User: The target is a NIPSNAP domain-containing protein from Actinomycetes.

Target sequence: MILEIRTYRLKPGTTDDFVRVMREEAVPMLEKAGIRVVDCGSSLVAEEGHEEAYLIRAFASLDEHREQEEAFYASDTWRRGPREGVVSRIESYHSIVIETPEEAAAILRRD

Starting nanobody, numbered sequentially along the chain: QVQLVESGGGLVQAGGSLRLSCAASRRIGIFYTMAWFRQAPGKEREFVAKIDGRLELTTYGDSVKGRFTISRDNAEYLVYLQMDSLKPEDTAVYYCAAVDGLRSSNSPSYYKYWGQGTQVTVSS

The two are predicted to dock like this:
Amino acid sequence: MILEIRTYRLKPGTTDDFVRVMREEAVPMLEKAGIRVVDCGSSLVAEEGHEEAYLIRAFASLDEHREQEEAFYASDTWRRGPREGVVSRIESYHSIVIETPEEAAAILRRD
Amino acid sequence: QVQLVESGGGLVQAGGSLRLSCAASRRIGIFYTMAWFRQAPGKEREFVAKIDGRLELTTYGDSVKGRFTISRDNAEYLVYLQMDSLKPEDTAVYYCAAVDGLRSSNSPSYYKYWGQGTQVTVSS
């Protein structure tokens, strides 16, 4: 199983609104598109007083990761929906992609 | 294989505007980060702007922030650099660059594909 672990550095004062838009709008759209969201939220600590958030998604393979994200981010659902609310609050972001056992997503998933 | 061709360079008076275009030889997908760099004679390549494919998040070099705008047209396989309020210090060869992958950088060494460059000359 492939996990994408994405972290965001957010513009000052935007964390609560960013996480709300992610959980209420972007995550349901990702899941409706067939993309498995493991978790998202704010960081409990942040480097040098910055505001940080995260998103963890799971995929069966690197090919599926590429194909599903290409379809989703090109879609009108994303582009005409939550994109502006999400992207307008981001200063920068970084992703890593790791291989894990299938059980890892279930253990990490928040109920 | 991606091949990049810049166009739109030329001579312009200070305070003027110019739009550069970068055409890719094949469809650029959401995983490509596209960037513009510039190099004045006797100087190192300087980061100008970048745009990622997935979120279309834009980043600008300090010397151009507020004056330059990067954008992309995935349907036409094009990346643009709109340059406003041009200064003589903006005179350089401008290069389009690309890399596939999940990460991006302001460093020229990160980019795999490069155009041949287009000259921009800003007269006082």

Model: The structures here are computed, so every effect on binding is a prediction rather than a measurement.

User: What does L55N do in the binder's CDR2?

Model: It gives a predicted loss. L55 rests against target Y73, W78 and Y93, and its backbone hydrogen-bonds to target R83. The variant cannot be placed reliably, perhaps because a polar amide suits this aromatic patch poorly. The starting design remains the parent.

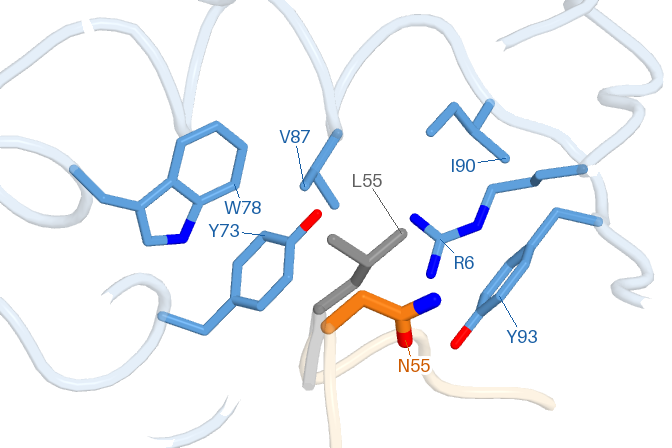
L55N overlaid on the parent's pose near target Y73, W78 and Y93, with the old side chain gray, the new one orange and target residues blue. In every panel, a dashed line is a polar contact in that particular model; the discussion ignores those that don't recur across predictions.

User: What about R54K with E56D, in the same loop?

Model: The calculation disfavors the pair. R54 forms salt bridges with target E4 and E69, and E56 with target R79 and R83. Both charges are preserved, yet the binding geometry becomes uncertain, suggesting that reach or shape matters at one or both positions.

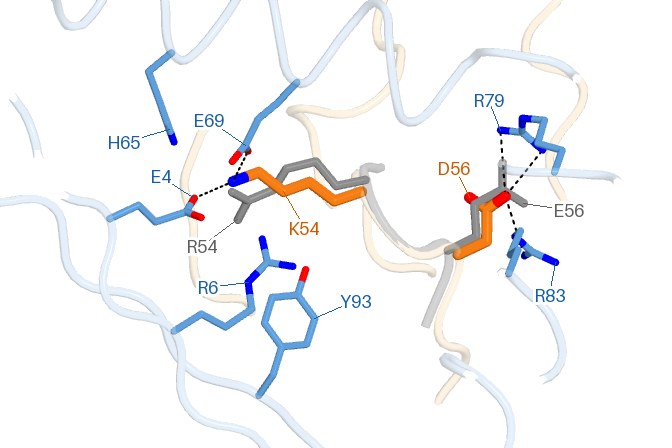
R54K and E56D with target E4, E69, R79 and R83.

User: And L55Q together with L57H, also in CDR2?

Model: The predicted loss is large. L55 covers the aromatic patch, while L57 lies against target I90 and Y93. No dependable pose emerges with the more polar side chains, plausibly because hydrophobic packing is given up.

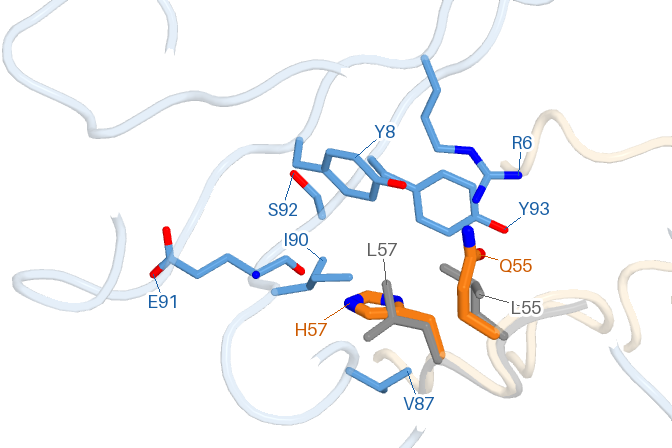
L55Q and L57H overlaid on the parent's pose near target V87, I90 and Y93.

User: How does G29S in CDR1 fare?

Model: It is favored by the calculation and becomes the parent. Glycine only grazes target E70, whereas serine hydrogen-bonds to it. Binder R27 also gains a salt bridge to E70, although binder F31 loses its packing there and binder R54 comes near the like-charged target R57. The new polar contacts on this helix may outweigh those costs.

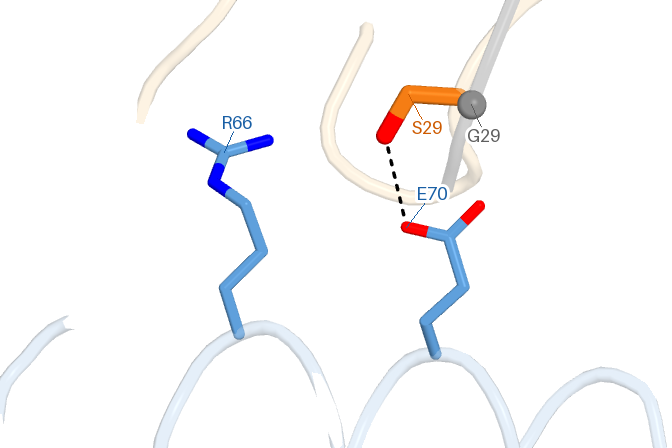
G29S beside target R66 and E70.

User: What happens with D100A in CDR3?

Model: The prediction is essentially unchanged, so the parent stays. D100 forms a salt bridge with target R66, and alanine makes no lasting contact. That bridge seems to contribute little, as can happen when water competes for the charges.

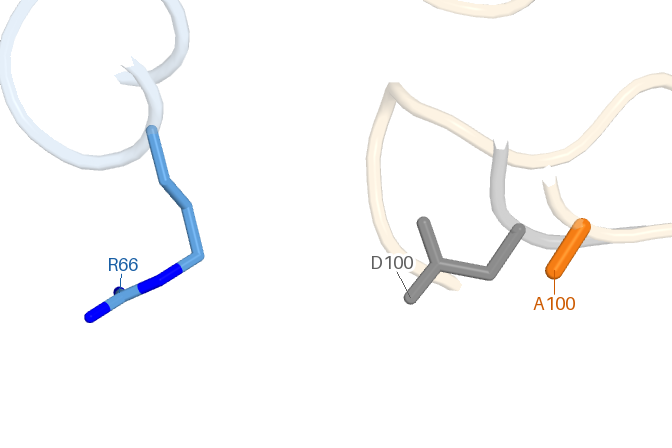
D100A beside target R66.

User: Suppose S29Y and I30K in CDR1 are combined with D52W in CDR2?

Model: That variant is strongly disfavored by the calculation. In the parent, S29 hydrogen-bonds to target E70, I30 leans on target E70 and Y73, and D52 hydrogen-bonds to target Y93. The added bulk or charge may not fit, but without a trustworthy pose no single replacement can be blamed.

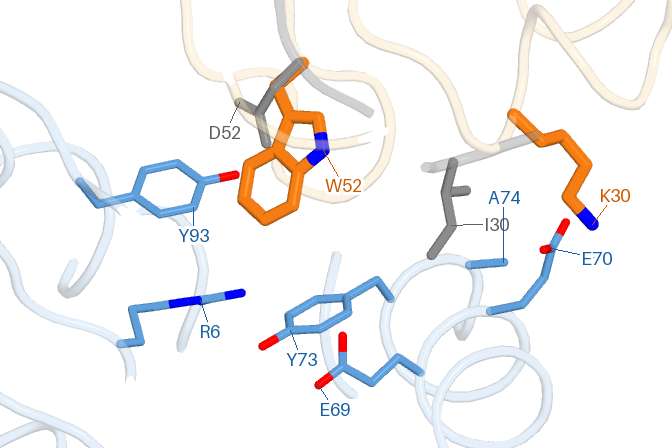
D52W and I30K overlaid on the parent's pose near target E70, Y73 and Y93.

User: What about L55S in CDR2 with L102P in CDR3?

Model: This brings a large predicted loss. L55 meets the target's aromatic patch and L102 meets target H65 and V97, while the variant has no clear placement. Serine offers little hydrophobic surface and proline restricts the backbone, so either could contribute.

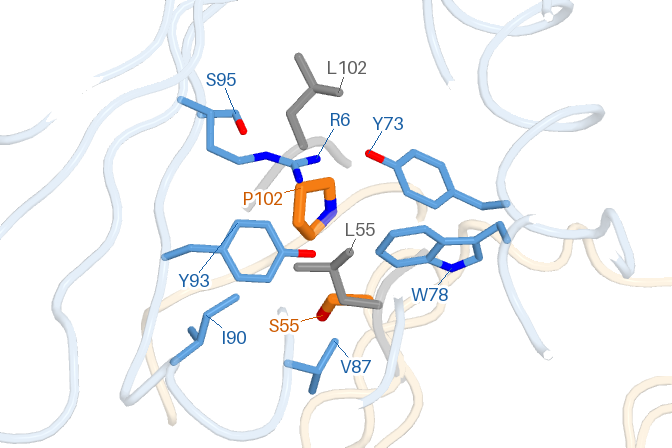
L55S and L102P overlaid on the parent's pose near target Y73, W78, Y93 and S95.

User: How do R27K and S29G in CDR1 do alongside L57I?

Model: Together they give a predicted loss. R27's salt bridge and S29's hydrogen bond to target E70 both disappear. I57 still touches target I90 and Y93, but not S92 as leucine does. Loosening the hold on E70 is a plausible cause, consistent with G29S, though this variant does not isolate it.

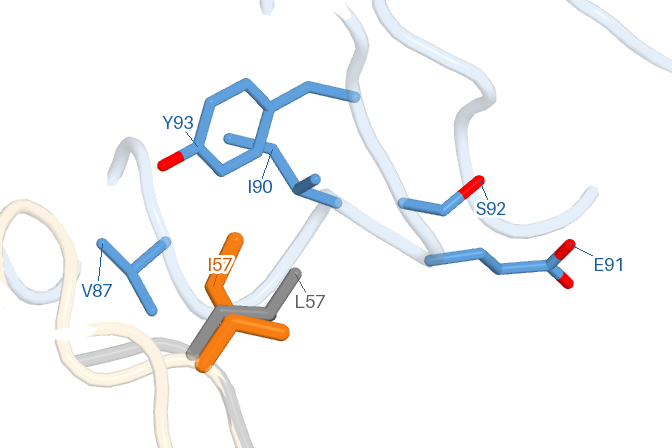
L57I beside target I90, S92 and Y93.

User: And D52E and L57I in CDR2, plus D100V in CDR3?

Model: The calculation disfavors this heavily. In the parent, D52 hydrogen-bonds to target Y93, L57 sits against the same ring, and D100 pairs with target R66. The variant's pose is unresolved. Since alanine is tolerated at binder position 100, suspicion leans toward the replacements around Y93.

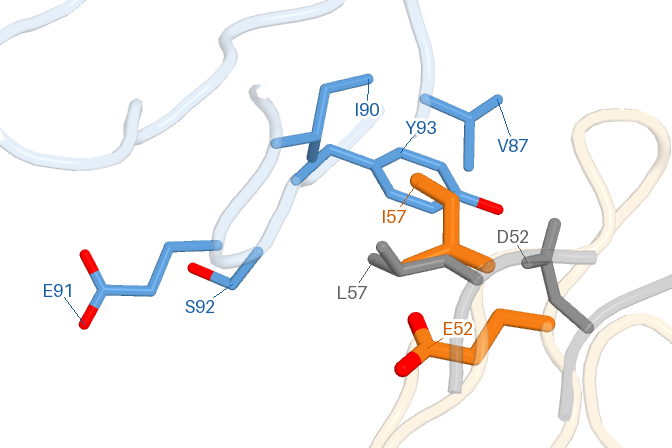
L57I and D52E near target I90, S92 and Y93.

User: What comes of D100E with G101S in CDR3?

Model: A predicted gain, and both join G29S in the parent. E100 keeps aspartate's salt bridge with target R66, and binder position 101 has no persistent contact before or after. The contacts do not explain the gain, and neither replacement can take the credit alone.

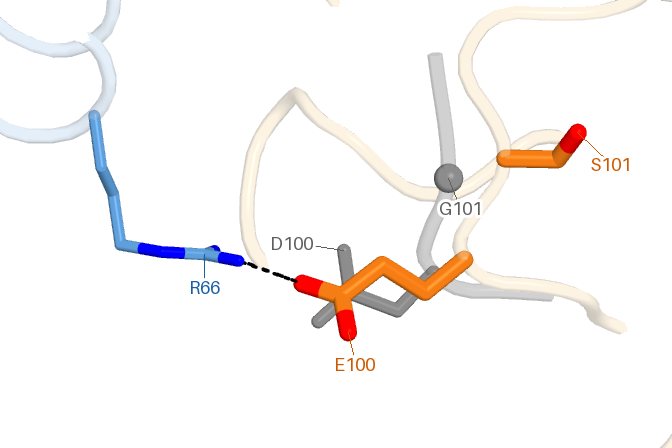
D100E and G101S near target R66.

User: What if R54M is paired with E100W?

Model: The result is a predicted loss. M54 lies against target E69 and Y73 but cannot form arginine's salt bridges to target E4 and E69, and W100 gives up the bridge to target R66. Binder L102 also leaves target V97, while binder S29 regains a hydrogen bond to target E70. The lost charge pairing may outweigh any relief from having no positive charge beside target R6 and R57.

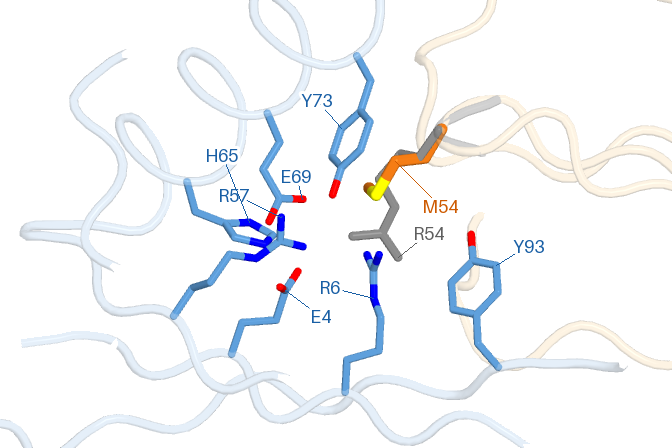
R54M among target E4, R6, R57, E69 and Y73.

User: And R54K on its own?

Model: It is disfavored by the calculation. Lysine retains the bridges to target E4 and E69 and the packing on Y73, though binder L102 loses contact with target S95. Such similar contacts explain little, but arginine's broad, flat guanidinium group may fit this site better than a compact amine.

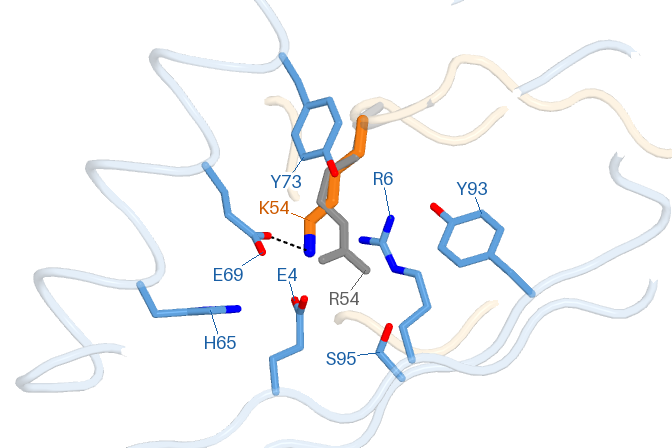
R54K with target E4, R6, E69 and Y73.

User: How about F31M in CDR1 with R103F in CDR3?

Model: The pair produces a predicted loss. F31 nestles against target H65, R66 and E70, whereas methionine only brushes R66 and E69. Binder position 103 touches target H94 either way, and binder E56 gains a bridge to target R83. Losing the ring at 31 is a likely cause, although the charge removed at 103 could also matter.

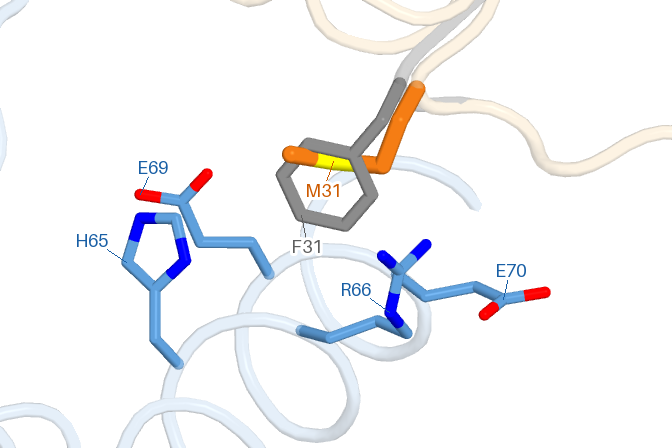
F31M beside target H65, R66, E69 and E70.

User: What does L55F do?

Model: The calculation disfavors it. Phenylalanine keeps leucine's contacts and also reaches target R6, Y8 and V87. Meanwhile, binder R54 loses its salt bridge to target E4 and gains a hydrogen bond to target Y93. The larger ring may disturb its neighbor, so more contact need not mean a better fit.

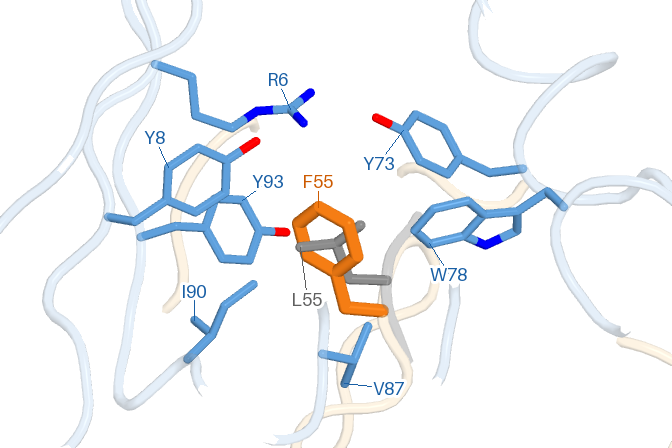
L55F among target R6, Y8, Y73, W78, V87 and Y93.

User: What about D52S alone?

Model: It causes a large predicted loss. D52 both presses against target Y93 and hydrogen-bonds to it, and with serine no convincing pose is found. A short, neutral hydroxyl apparently cannot stand in for the carboxylate, which might also help shape CDR2.

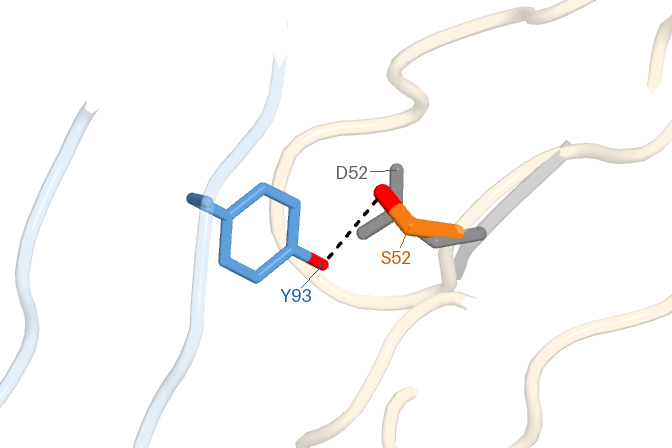
D52S beside target Y93.

User: And D52E, R54Y and L57I, all in CDR2?

Model: This set is strongly disfavored by the calculation. E52 hardly meets target Y93, losing aspartate's hydrogen bond. Y54 hydrogen-bonds to target R6, R57 and E69 but lacks arginine's salt bridges. I57 keeps the contacts with target I90 and Y93, and binder E56 gains a bridge to target R83. The contacts point toward positions 52 and 54 without separating them.

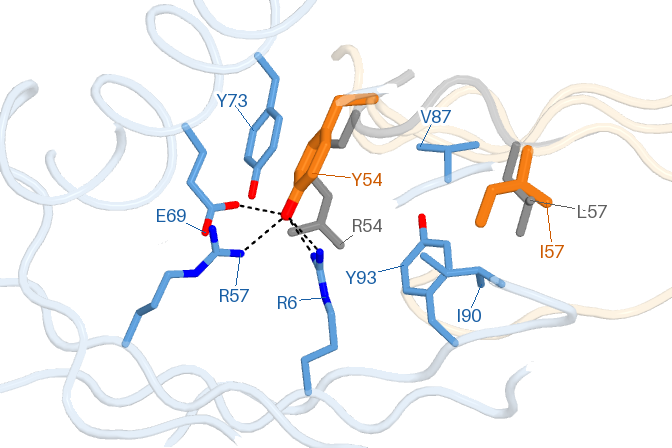
R54Y and L57I with target R6, R57, E69, I90 and Y93.

User: How does S29K in CDR1 compare with the parent?

Model: It comes out as a predicted loss. In this parent, S29 only skims target R66 and E70, and lysine does the same. Binder E56 gains a bridge to target R83, and binder R54 is no longer close to target R57. None of this explains the loss, though a positive charge near R66 might be unwelcome.

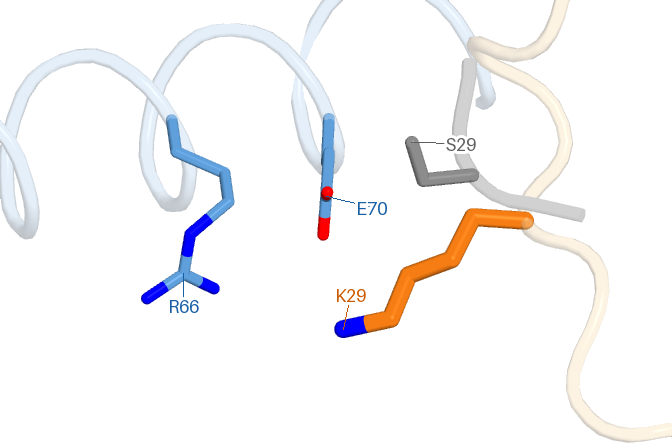
S29K near target R66 and E70.

User: What about I28L and I30V in CDR1, with Y110F in CDR3?

Model: The calculation favors this variant, and it becomes the parent. I30 touches target E69, E70 and Y73, whereas V30 trades E69 for A74 and adds a backbone hydrogen bond to E70. Binder positions 28 and 110 make no stable target contact before or after. Binder E56 gains a bridge to target R83, while binder L55 loses its backbone bond to R83 and binder L102 leaves target S95. The smaller valine may let CDR1 settle against the helix, but its effect is not isolated.

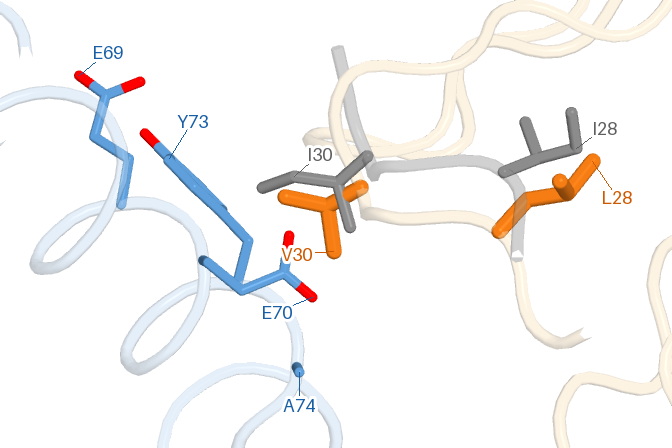
I30V and I28L near target E69, E70, Y73 and A74.

User: Which design is best overall?

Model: The one carrying I28L, G29S, I30V, D100E, G101S and Y110F. It shows a large predicted gain over the start, with moderate confidence in the modeled interface.

Final sequence: QVQLVESGGGLVQAGGSLRLSCAASRRLSVFYTMAWFRQAPGKEREFVAKIDGRLELTTYGDSVKGRFTISRDNAEYLVYLQMDSLKPEDTAVYYCAAVESLRSSNSPSFYKYWGQGTQVTVSS

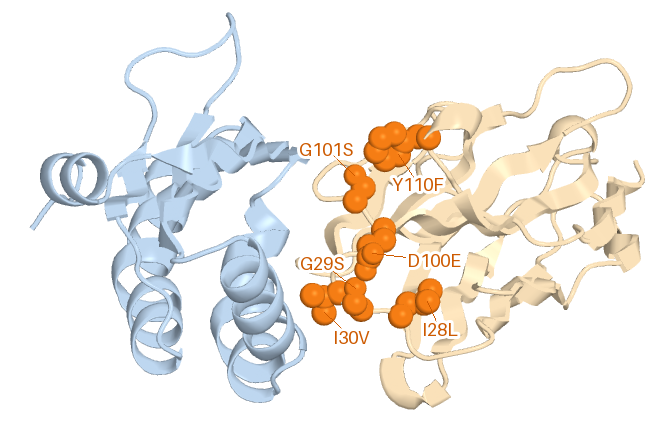
The final complex, with the target pale blue, the binder pale orange and side chains that differ from the start as orange spheres.

User: What does this target want from a binder?

Model: The predictions favor keeping CDR2 as the core of the interface. That means aspartate at binder position 52 for target Y93, arginine at 54 for target E4 and E69, and leucine at 55 against target Y73, W78 and Y93. Binder E56 complements target R79 and R83, and binder L57 covers target I90 and Y93, though neither is varied alone.

Along the target helix from H65 to A74, the favored design has a small polar serine at binder position 29, a compact hydrophobic valine at 30 and an aromatic ring at 31. In CDR3, L102 covers target H65 and V97, and E100 pairs with target R66, although a bridge there appears dispensable. Apart from S29, support for these residues comes from combined replacements.

The predictions argue against serine at binder position 52, lysine at 29 or 54, and either polar residues or a bulky ring at 55. Combinations that enlarge residue 52 or remove the charge at 54 are also disfavored. Around target Y93, side-chain size and shape appear to matter even when charge or hydrophobicity is preserved.